The target is the co-chaperonin GroES, the small protein that caps the bacterial chaperonin GroEL. Its sequence as modelled here is: MSDQATTLKIKPLGDRILVKREEEASTARGGIILPDTAKKKQDRAEVLALGTGKKDDKGQQLPFEVQVGNIVLIDKYSGQELTVEGEEYVIVQMSEVIAVLQ

The binder is a nanobody, a single antibody domain of 125 residues, which reaches its target mainly through three variable loops. The first working design has this sequence: QVQLQESGGGLVQPGGSLRLSCAASGFIQGIYAMGWFRQAPGKEREFVAASRWSNGKTNYADSVKGRFTISTDNAKNTVYLQMNSLNSGDTAVYYCAALATPVPGRITVDLVDYWGQGTQVTVSS

Predicted complex (target, then binder):
């Protein structure tokens, strides 16, 4: 059976969103490939999934201010980082999103 | 809460072409990718093609590569499947599919978040 039978989906809850930070270029000056431990966390990330949503004081669903595919600015150290099958993701709340880059 | 509505199925002769459409409505802001699966009688539903919504990156099953083309019109929230050089093995119900999260690796039935009702494609001589 395929090992991919254990593939995990990440579904954010509430007003959380799933993002993936942009990666620093892997080539440094002089052509040297940087190891992952030397790469800086980026403050830009692509939105990959939206959460289940949050309700206002009247019980109505608040719309997300972003959509999947947006590039957003987040604090470099905000959110819950996680790694699933070798891919690094971050879950952030909408309040932790500083801007949408267009 | 995404609703998917397929259209464009029908009867076609071998070697012919059809174009399927699938319009998405509802919470479309959360769509990561859209695509197509198909199910022939007595067989498991199988992946056909998918396109990542944000950048149009495509993926095809080997059995349709070179013959089928997936495309999107984001202004109309619609995905298309252009099917050329059809043969009897392409006879199936075709289902529009949408993913709300990224999927590492193969896209299997269990990972699809939203399904359409299906549209029949029949290839007969």
């Amino acid at each position: 059976m395929s090992d991919q039978a254990t593939t995990l989906k990440i579904k954010p809850l509430g007003d959380r969103i799933l993002v993936k930070r942009e990666e620093e270029a892997s080539t440094a000056r002089g052509g040297i490939i940087l190891p992952d431990t030397a790469k800086k966390k980026q403050d830009r990330a692509e939105v990959l999934a939206l959460g289940t949503g949050k309700k206002d004081d009247k019980g109505q669903q608040l719309p997300f201010e972003v959509q999947v595919g947006n590039i957003v600015l987040i604090d470099k150290y905000s959110g819950q980082e996680l790694t699933v099958e070798g891919e690094e993701y971050v879950i952030v709340q909408m309040s932790e999103v500083i801007a949408v880059l267009q | 809460q995404v609703q998917l509505q397929e259209s464009g199925g029908g009867l076609v002769q071998p070697g012919g072409s059809l174009r399927l459409s699938c319009a998405a409505s509802g919470f479309i802001q959360g769509i990561y990718a859209m695509g197509w699966f198909r199910q022939a009688p007595g067989k498991e539903r199988e992946f056909v093609a998918a396109s990542r919504w944000s950048n149009g990156k495509t993926n095809y099953a080997d059995s349709v590569k070179g013959r089928f083309t997936i495309s999107t019109d984001n202004a109309k929230n619609t995905v298309y499947l252009q099917m050329n050089s059809l043969n009897s093995g392409d006879t199936a119900v075709y289902y529009c599919a949408a993913l709300a999260t990224p999927v590492p690796g193969r896209i299997t039935v269990d990972l699809v978040d939203y399904w359409g009702q299906g549209t029949q494609v029949t290839v007969s001589s």

Residues in both chains are numbered sequentially along the sequences shown, not by an antibody numbering scheme. Every structure and every change in binding described below is the output of a computation; none has been measured in the laboratory.

The site on GroES combines strands with a neighbouring loop. Leu8, Lys9, Ile10, Leu18, Leu48, Ala49, Val84 and Tyr89 lie in strands and offer a largely nonpolar surface, edged by the positive charges of Lys9 and Lys11. Beside them runs a loop from Gln61 to Val68, rich in nonpolar side chains but also offering polar backbone groups. In the starting model, the binder's first loop places Phe27 against target Leu50 and Phe64, Gln29 against Gln67 and Val68, and Tyr32 against Leu48 and Val68. In the second loop, binder Arg52 forms a salt bridge with target Glu46. The third loop, the longest, supplies Thr101, Pro102, Pro104, Leu111 and Asp113, the last in a salt bridge with target Lys9.

The first design carries two changes, p.Tyr32Val in the first loop and p.Leu111Phe near the end of the third. The tyrosine packs against target Leu48 and Val68; the leucine lies on Lys9 and also bonds to it through its backbone. When the two changes are modelled together, the complex with the target is strongly destabilized, and the working design stays as it is. The model does not settle on a reliable placement for either new side chain, so the contacts cannot explain the loss or divide it between the two changes.

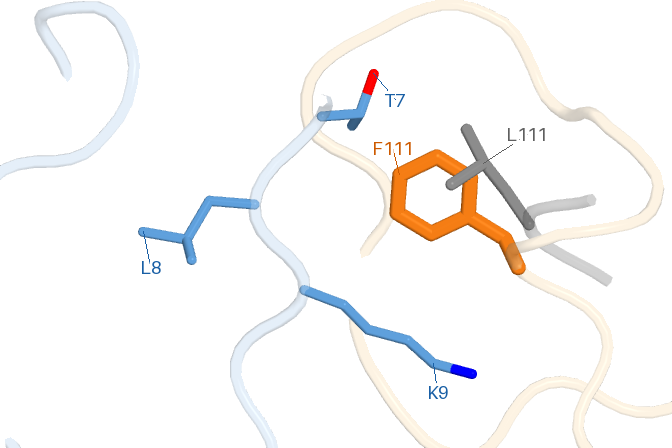
Close-up of p.Leu111Phe, with the old side chain in gray, the new one in orange, and target residues Thr7, Leu8 and Lys9 in blue. Each close-up shows one of several predicted models, with close polar atoms joined by dashes; the text follows the consensus of the predictions, so the two can differ.

The next design changes two neighbours in the third loop, p.Thr101Ala and p.Pro102Phe. Thr101 packs on target Lys9 and Ala49, and Pro102 on Leu18 and Leu48. Given both changes, the variant is expected to surpass the working design in binding the target, and it takes its place. Phe102 keeps Leu18 and Leu48, adds Ile10 and Tyr89, and pairs backbone to backbone with Ile10. Ala101 lies along Lys9 and Lys11, and the backbone of the adjacent Ala100 now bonds to Lys11. A likely reason is that the large aromatic ring covers more of this nonpolar patch than proline can, although the contribution of Ala101 is not separated from it.

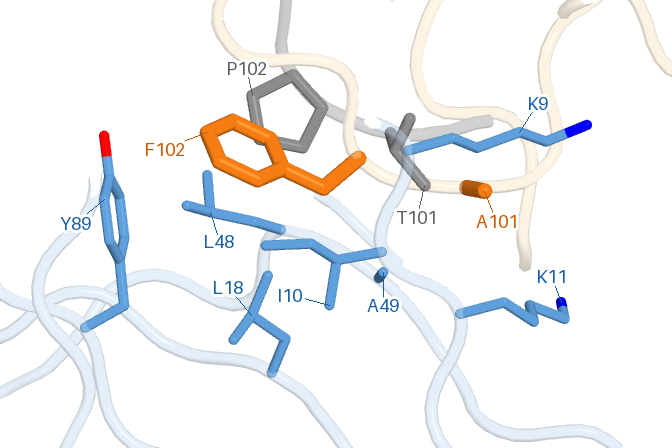
Close-up of p.Pro102Phe and p.Thr101Ala beside target residues Lys9, Ile10, Lys11, Leu18, Leu48, Ala49 and Tyr89.

From this new working design, three changes are made in the same loop: p.Ala101Thr, p.Phe102Tyr and p.Arg106Pro. Ala101 and Phe102 hold the contacts just described, while Arg106 only grazes target Asp3. The predicted binding call for the three together is a large loss, and none is kept. Thr101 still packs on both lysines, and Tyr102 keeps its backbone pairing and most of its packing, missing only Ile10. The wider damage lies elsewhere: Pro106 finds no lasting contact, Leu111 loses its backbone bond to Lys9, and Asp113 loses its salt bridge with the same lysine. Proline's rigidity may disturb this part of the loop, but the combination does not prove it.

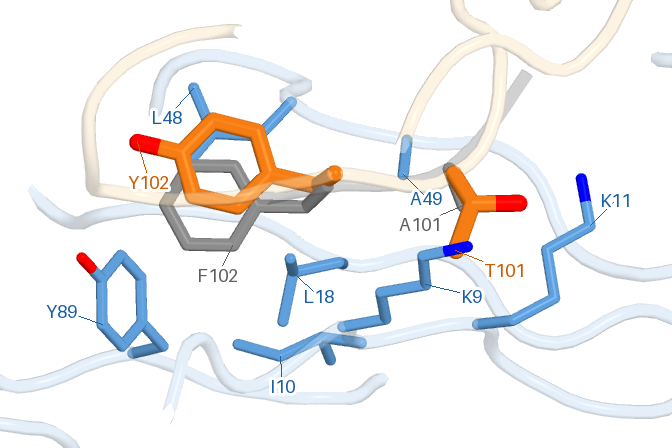
Close-up of p.Phe102Tyr and p.Ala101Thr beside target residues Lys9, Ile10, Lys11, Leu18, Leu48, Ala49 and Tyr89.

The following design pairs p.Pro104Ile with p.Leu111Phe, the latter now in a different setting. In the working design, Pro104 packs on target Leu8 and Val84, and Leu111 on Thr7 and Lys9, with a backbone bond to Lys9. In this variant, the predicted interaction with the target is strengthened, and both changes are carried forward. Ile104 pairs backbone to backbone with Leu8 and packs on Val84 and Tyr89, while Phe111 keeps its earlier contacts and adds Leu8. Two larger nonpolar side chains plausibly suit this greasy strand surface. Since p.Leu111Phe also appears in the losing first design, its value seems to depend on its surroundings.

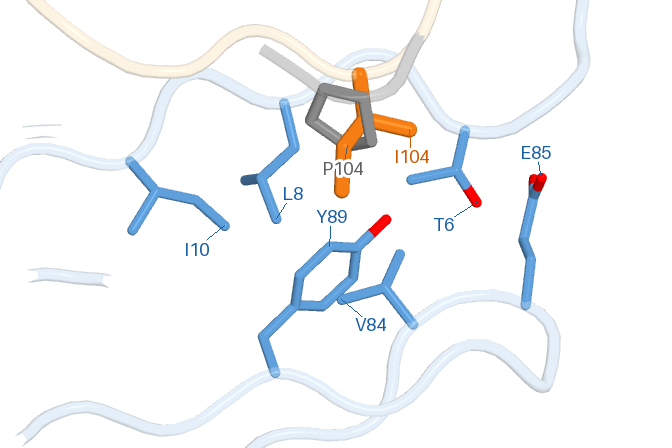
Close-up of p.Pro104Ile beside target residues Thr6, Leu8, Ile10, Val84, Glu85 and Tyr89.

One change in each variable loop comes next: p.Phe27Leu, p.Arg52Leu and p.Phe111Tyr. Phe27 lightly touches target Gln61, Pro63 and Phe64, Arg52 holds its salt bridge with Glu46, and Phe111 packs on Thr7, Leu8 and Lys9. Once all three are introduced, the binder is predicted to be neither tighter nor weaker to any clear degree, and the working design stands. Leu27 packs on Gln61 and Pro63, Leu52 has no steady contact, and Tyr111 keeps its predecessor's contacts while its side chain bonds to the backbone of Thr7. The lost salt bridge may be offset by these gains, or may matter little in the first place.

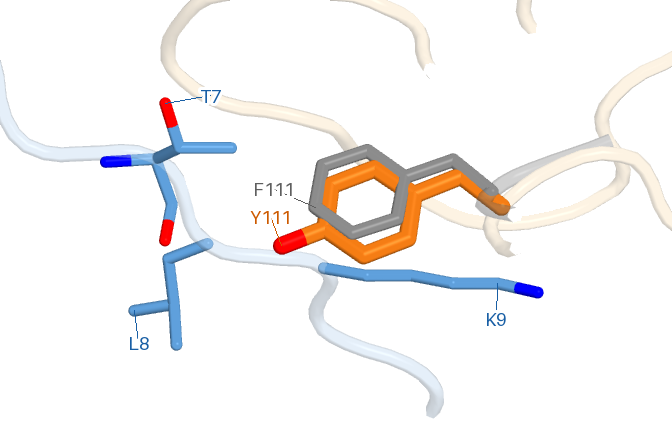
Close-up of p.Phe111Tyr beside target residues Thr7, Leu8 and Lys9.

Attention moves to p.Gln29His in the first loop and p.Gly105Ser in the third. The side chain of Gln29 is well used: it packs on target Leu50 and Phe64 and bonds to the backbone of Phe64 and Val66, while its own backbone pairs with Val68. Gly105 merely brushes Thr6 and Thr7. Introduced into the working design, the pair is predicted to produce a large loss in binding to the target, and neither change is kept. His29 retains the backbone pairing but shifts its side chain to Gln67, and Ser105 bonds to the backbone of Thr6. Elsewhere, the salt bridge from Arg52 disappears. Histidine's different shape probably cannot replace the contacts of glutamine, though Ser105 may share the blame.

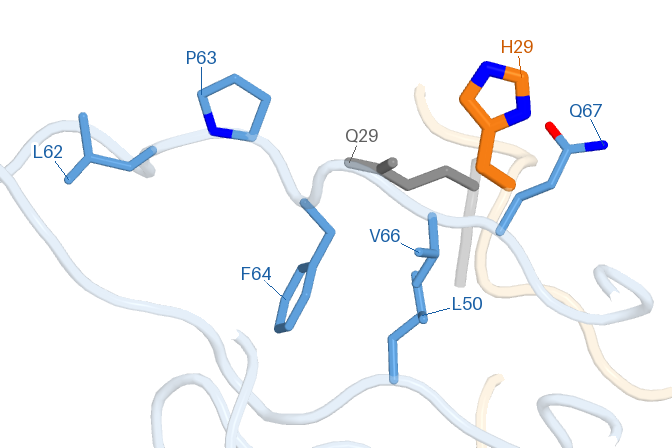
Close-up of p.Gln29His beside target residues Leu50, Leu62, Pro63, Phe64, Val66 and Gln67.

The next design combines p.Ile31Asp, p.Ser54Thr and p.Phe102Val. Ile31 only skims target Val68, and Ser54, in the second loop, lightly meets Glu46, Val68 and Gly69. Phe102 is far more engaged, with its backbone pairing to Ile10 and its ring on Leu18, Leu48 and Tyr89. When the three are modelled together, the complex is strongly destabilized, so the working design remains. No reliable placement emerges for any of the new residues, and the contacts therefore say little. Valine is much smaller than phenylalanine and aspartate brings a charge to a nonpolar neighbourhood; either could contribute.

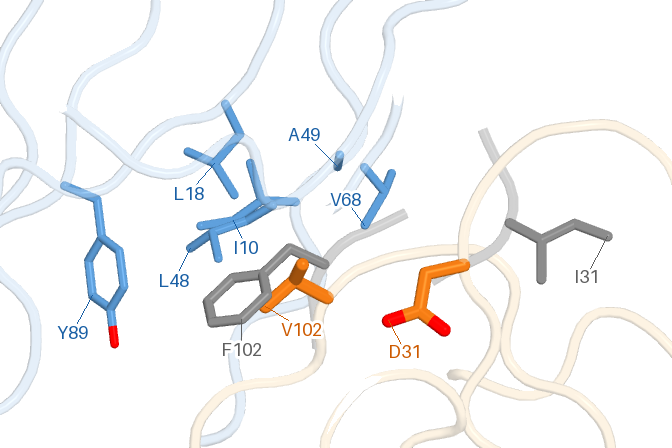
Close-up of p.Phe102Val and p.Ile31Asp beside target residues Ile10, Leu18, Leu48, Ala49, Val68 and Tyr89.

Two small residues are then enlarged through p.Gly30Ala and p.Ala100Arg. Gly30 lightly touches target Leu50 and Val68, while Ala100 contributes a backbone bond to Lys11. Given these changes, the variant is expected to fall far short of the working design, which is retained. Ala30 packs on Leu50, and the side chain of Arg100 bonds to the backbone of Gly51, but the bond to Lys11 is gone. So are the salt bridge from Arg52 and the contact between Phe111 and Leu8. A long, positively charged side chain next to a lysine is a plausible source of trouble, though Ala30 cannot be ruled out.

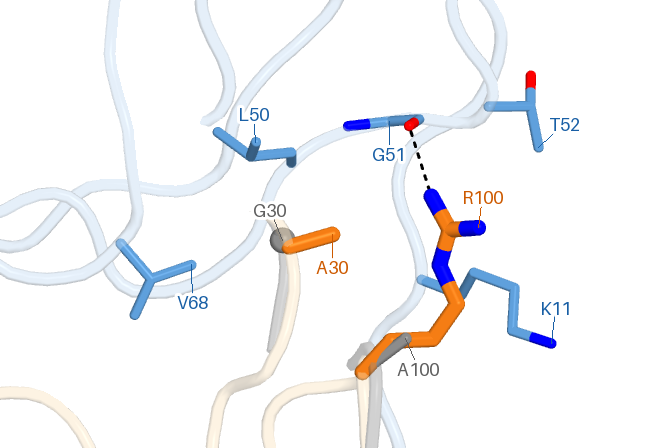
Close-up of p.Ala100Arg and p.Gly30Ala beside target residues Lys11, Leu50, Gly51, Thr52 and Val68.

Another trio follows: p.Gln29Ser, p.Phe102Lys and p.Arg106Tyr. Gln29 and Phe102 hold the contacts already described, and Arg106 now forms a salt bridge with target Asp3. The predicted binding call is again a large loss, and the working design is unchanged. Ser29 packs only on Gln67 and keeps the backbone pairing with Val68. Lys102 touches Leu48 alone, without the pairing to Ile10, and Tyr106 exchanges its charge contact for a backbone bond to Thr7. Although Tyr32 gains contacts with Leu48 and Val68, Ala100 loses its bond to Lys11. A charged lysine is probably a poor tenant for the nonpolar patch that Phe102 fills.

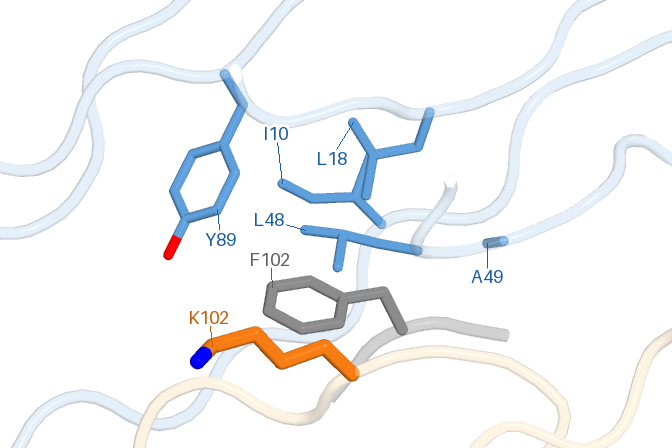
Close-up of p.Phe102Lys beside target residues Ile10, Leu18, Leu48, Ala49 and Tyr89.

Three nonpolar anchors of the third loop change together in p.Phe102Leu, p.Ile104Trp and p.Phe111Ser. Phe102 covers target Leu18, Leu48 and Tyr89, Ile104 lies on Val84 and Tyr89, and Phe111 spans Thr7, Leu8 and Lys9. In this variant, the predicted interaction with the target is greatly weakened, and nothing is carried forward. Trp104 makes many contacts, reaching Leu8, Lys9, Ile10, Val84, Glu85 and Tyr89, with a side-chain bond to Tyr89. Yet Leu102 keeps only Tyr89, and Ser111 only its backbone bond to Lys9. The gains at one position apparently do not repay the nonpolar contact lost at the other two.

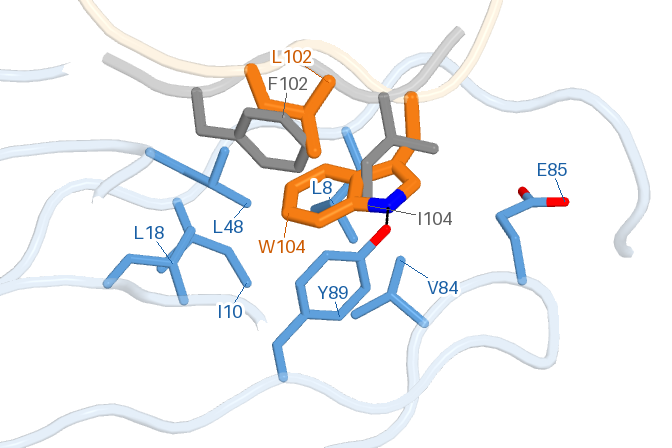
Close-up of p.Ile104Trp and p.Phe102Leu beside target residues Leu8, Ile10, Leu18, Leu48, Val84, Glu85 and Tyr89.

A quieter pair, p.Phe27Ala and p.Gly105Ala, alters residues with light contacts: Phe27 near target Gln61, Pro63 and Phe64, and Gly105 near Thr6 and Thr7. Once they are introduced, the binder is predicted to become weaker, and the working design holds its place. Ala27 has no steady contact, and Gln29 beside it no longer packs on Phe64. Ala105 does pack on Thr7, and Ile104 gains Leu8. The simplest inference is that alanine is too small to reach the target loop from position 27, whereas the leucine tried there earlier still reaches it; a cost from Ala105 remains possible.

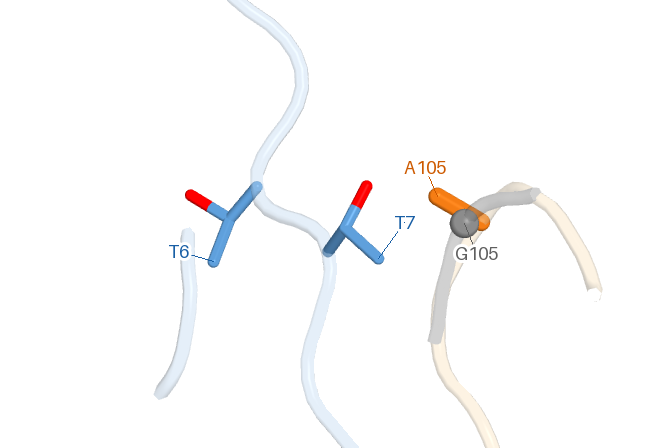
Close-up of p.Gly105Ala beside target residues Thr6 and Thr7.

Proline returns to a familiar position in p.Phe102Pro, accompanied by p.Val103Ile. Phe102 has its usual pairing and packing, and Val103 rests on target Lys9. Introduced into the working design, the two changes are predicted to produce a loss in binding to the target, and they are set aside. Pro102 still packs on Leu18 and Leu48 but loses Tyr89 and the backbone pairing with Ile10. Ile103 sits on Lys9 just as valine does. Ala100 also loses its bond to Lys11, while Tyr32 gains Leu48 and Val68. The absence of the aromatic ring is a likely cause, since the contact at position 103 hardly differs.

The next two changes, p.Ala101Ile and p.Ile104Ser, flank the same stretch of loop. Ala101 packs on target Lys9 and Lys11; Ile104 pairs with Leu8 and packs on Val84 and Tyr89. When both are modelled, the complex with the target is strongly destabilized, and the working design persists. Neither new side chain has a dependable position, so no contact-based account is possible. Serine is small and polar where isoleucine offers nonpolar bulk, which may contribute, but the bulkier residue at position 101 is an equally open suspect.

A further design joins p.Ile31Phe, p.Phe102Pro and p.Gly105Pro. Ile31 barely reaches target Val68, Phe102 is the central aromatic contact, and Gly105 skirts Thr6 and Thr7. Given this set, the variant is expected to fall far short of the working design, so none of the three is adopted. Phe31 touches Val68 as lightly as before. Pro102 keeps the pairing with Ile10 but packs only on Leu18, and Pro105 packs on Thr7. The bond from Ala100 to Lys11 and the contact of Phe111 with Leu8 are both lost. Losing the ring at position 102 again offers a reasonable partial explanation; the second proline may add to it.

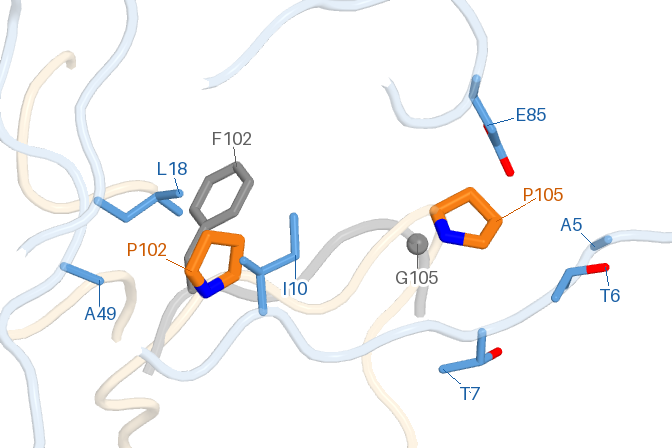
Close-up of p.Phe102Pro and p.Gly105Pro beside target residues Ala5, Thr6, Thr7, Ile10, Leu18, Ala49 and Glu85.

Position 102 receives a larger aromatic residue in p.Phe102Trp, alongside p.Tyr32Phe and p.Ala100Leu. Tyr32 lightly touches target Leu48 and Val68, and Ala100 provides its backbone bond to Lys11. The predicted binding call for the three is a large loss, and the working design is kept. Trp102 retains every contact of phenylalanine, adds Ile10, and bonds to Tyr89 through its side chain. Phe32 behaves like the tyrosine, but Leu100 only grazes Lys11 and Ala49, without the backbone bond. The listed contacts at position 102 therefore do not explain the loss; extra bulk at positions 100 and 102 may strain the fit.

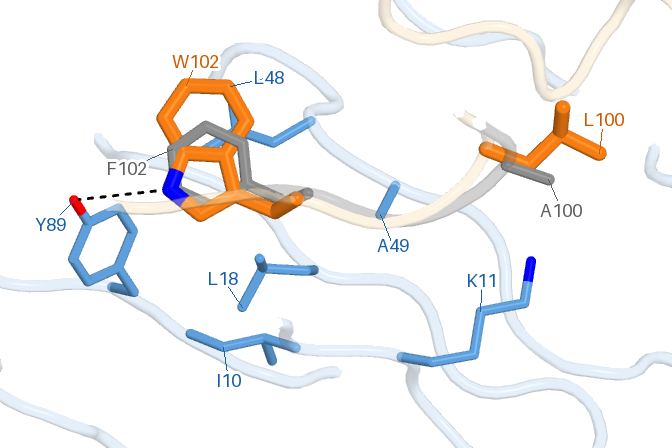
Close-up of p.Phe102Trp and p.Ala100Leu beside target residues Ile10, Lys11, Leu18, Leu48, Ala49 and Tyr89.

Polar side chains are tested in p.Tyr32Thr and p.Ile104Gln. Tyr32 has only its light contacts with target Leu48 and Val68, while Ile104 combines its pairing to Leu8 with packing on Val84 and Tyr89. In this variant, the predicted interaction with the target is weakened, and the working design continues. Thr32 packs on Ala49. Gln104 keeps the pairing and Val84, and exchanges its packing on Tyr89 for a side-chain hydrogen bond. The salt bridge from Arg52 and the contact between Phe111 and Leu8 disappear. A polar side chain probably suits the nonpolar ground under position 104 less well, even with a new hydrogen bond.

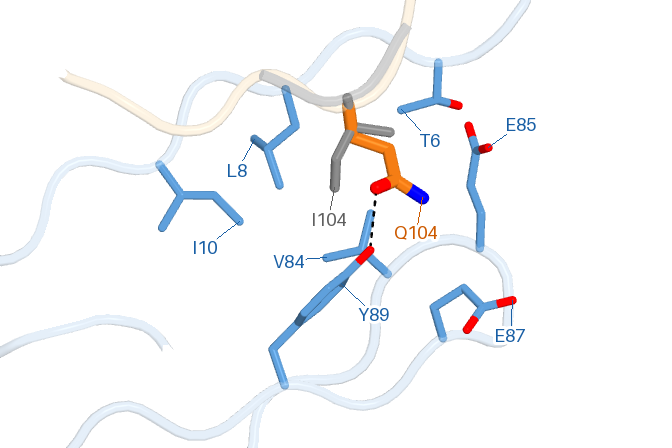
Close-up of p.Ile104Gln beside target residues Thr6, Leu8, Ile10, Val84, Glu85, Glu87 and Tyr89.

Tryptophan reappears at position 104 in p.Ile104Trp, now with p.Ala101Gly and p.Gly105Ser. Ala101 packs on target Lys9 and Lys11, Ile104 on Val84 and Tyr89, and Gly105 makes slight contact with Thr6 and Thr7. Once these changes are introduced, the binder is predicted to become much weaker, and none is retained. Trp104 gains Leu8, Ile10 and a side-chain bond to Tyr89, and Ser105 packs on Thr7. Gly101, however, only skims the lysines, Ala100 loses its bond to Lys11, and Gln29 loses Phe64. As before, more contacts from tryptophan do not bring a better prediction, perhaps because its bulk disturbs the neighbouring loop.

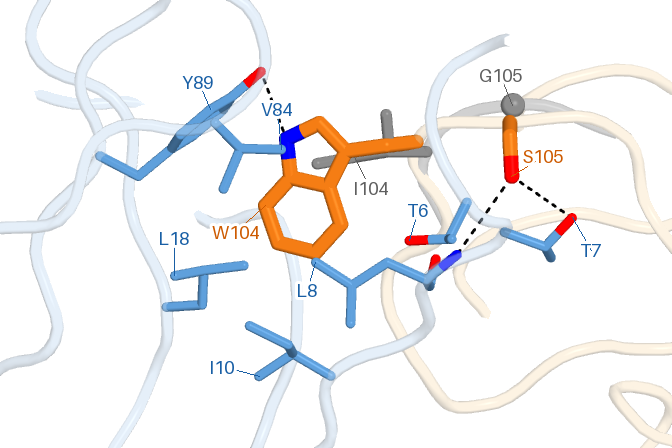
Close-up of p.Ile104Trp and p.Gly105Ser beside target residues Thr6, Thr7, Leu8, Ile10, Leu18, Val84 and Tyr89.

The next design brings together p.Gly30Arg, p.Tyr32Trp and p.Phe102Tyr. Gly30 and Tyr32 both touch the target lightly, the former at Leu50 and Val68, the latter at Leu48 and Val68; Phe102 remains the main aromatic contact. Introduced into the working design, the trio is predicted to produce a large loss in binding to the target, and it is not kept. Tyr102 preserves every listed contact of phenylalanine, and Trp32 touches what tyrosine does. Arg30 packs on Leu50 and Gly51 and bonds to the backbone of Gly51, but its positive charge comes close to Lys11. That repulsion is a plausible cost, accompanied by the loss of the Gln29 pairing, the Arg52 salt bridge and the Ala100 bond.

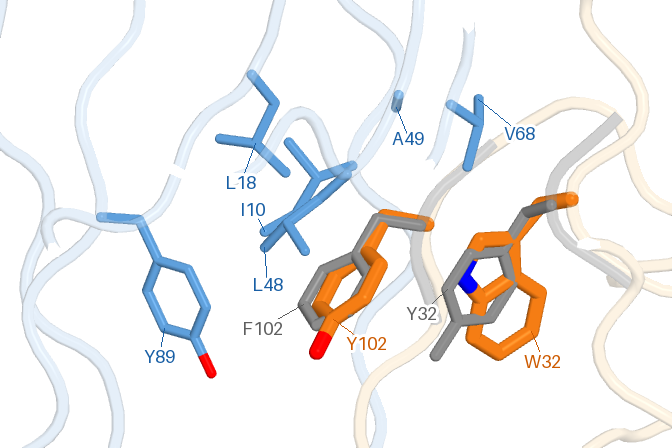
Close-up of p.Phe102Tyr and p.Tyr32Trp beside target residues Ile10, Leu18, Leu48, Ala49, Val68 and Tyr89.

Finally, p.Ile31Phe and p.Tyr32Val alter the first loop while p.Leu99Ile alters the start of the third. Ile31 and Tyr32 make only light contacts, with target Val68 and with Leu48 and Val68 respectively, and Leu99 has no steady contact at all. When the three are modelled together, the complex with the target is stabilized, and all are carried into the working design. Phe31 still only grazes Val68, Val32 packs on Ala49, and Ile99 stays clear of the target. Phe27 gains Pro63, Ser54 gains Val68, and Phe102 regains Ile10, while the backbone pairing of Gln29 and the salt bridge of Arg52 are lost. These mixed exchanges do not fully explain the gain; a smaller residue at position 32 may let its neighbours settle more closely.

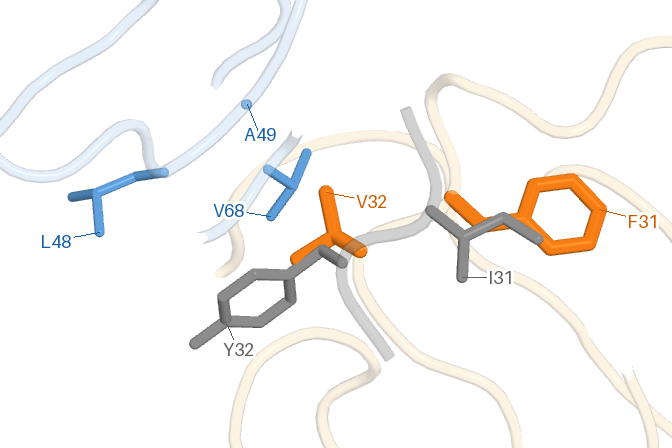
Close-up of p.Tyr32Val and p.Ile31Phe beside target residues Leu48, Ala49 and Val68.

This last working design is the best of the series, and is predicted to bind far better than the starting one. It differs from the start at positions 31, 32, 99, 101, 102, 104 and 111, and its sequence is: QVQLQESGGGLVQPGGSLRLSCAASGFIQGFVAMGWFRQAPGKEREFVAASRWSNGKTNYADSVKGRFTISTDNAKNTVYLQMNSLNSGDTAVYYCAAIAAFVIGRITVDFVDYWGQGTQVTVSS

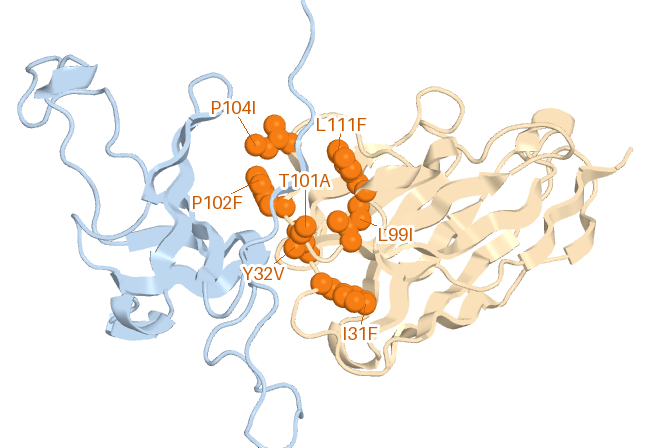
The whole final complex, with the target in pale blue, the binder in pale orange, and the side chains that differ from the start as orange spheres.

Taken together, the predictions favour a binder that meets GroES chiefly through its third loop, laid along the strand from Leu8 to Lys11. Position 102 appears central. Phenylalanine is favoured there, over Leu18, Leu48 and Tyr89; designs with proline, valine, leucine, lysine, tyrosine or tryptophan all fare worse, though always with other changes present. Position 104 favours a mid-sized nonpolar side chain such as isoleucine, against Val84 and Tyr89, over serine, glutamine or tryptophan. Position 111 favours an aromatic residue over Thr7, Leu8 and Lys9, with tyrosine perhaps as good as phenylalanine. Small alanines at positions 100 and 101 accompany the best predictions, the first bonding to Lys11 through its backbone, and Asp113 offers a negative charge to Lys9.

In the first loop, Gln29 is worth keeping for its side-chain bonds to the backbone of Phe64 and Val66, and position 27 seems to need enough nonpolar bulk to reach Pro63. Valine at position 32 succeeds only in the later setting, so its value depends on context. The salt bridge from Arg52 to Glu46 looks dispensable, since the best design lacks it. What the predictions advise against is added positive charge near Lys11, polar or charged side chains on the nonpolar patch, and replacement of Gly105, which features only in losing combinations. They also caution against counting contacts alone, as the tryptophan designs show. Because every design changes at least two residues at once, each of these preferences remains an inference rather than an isolated effect.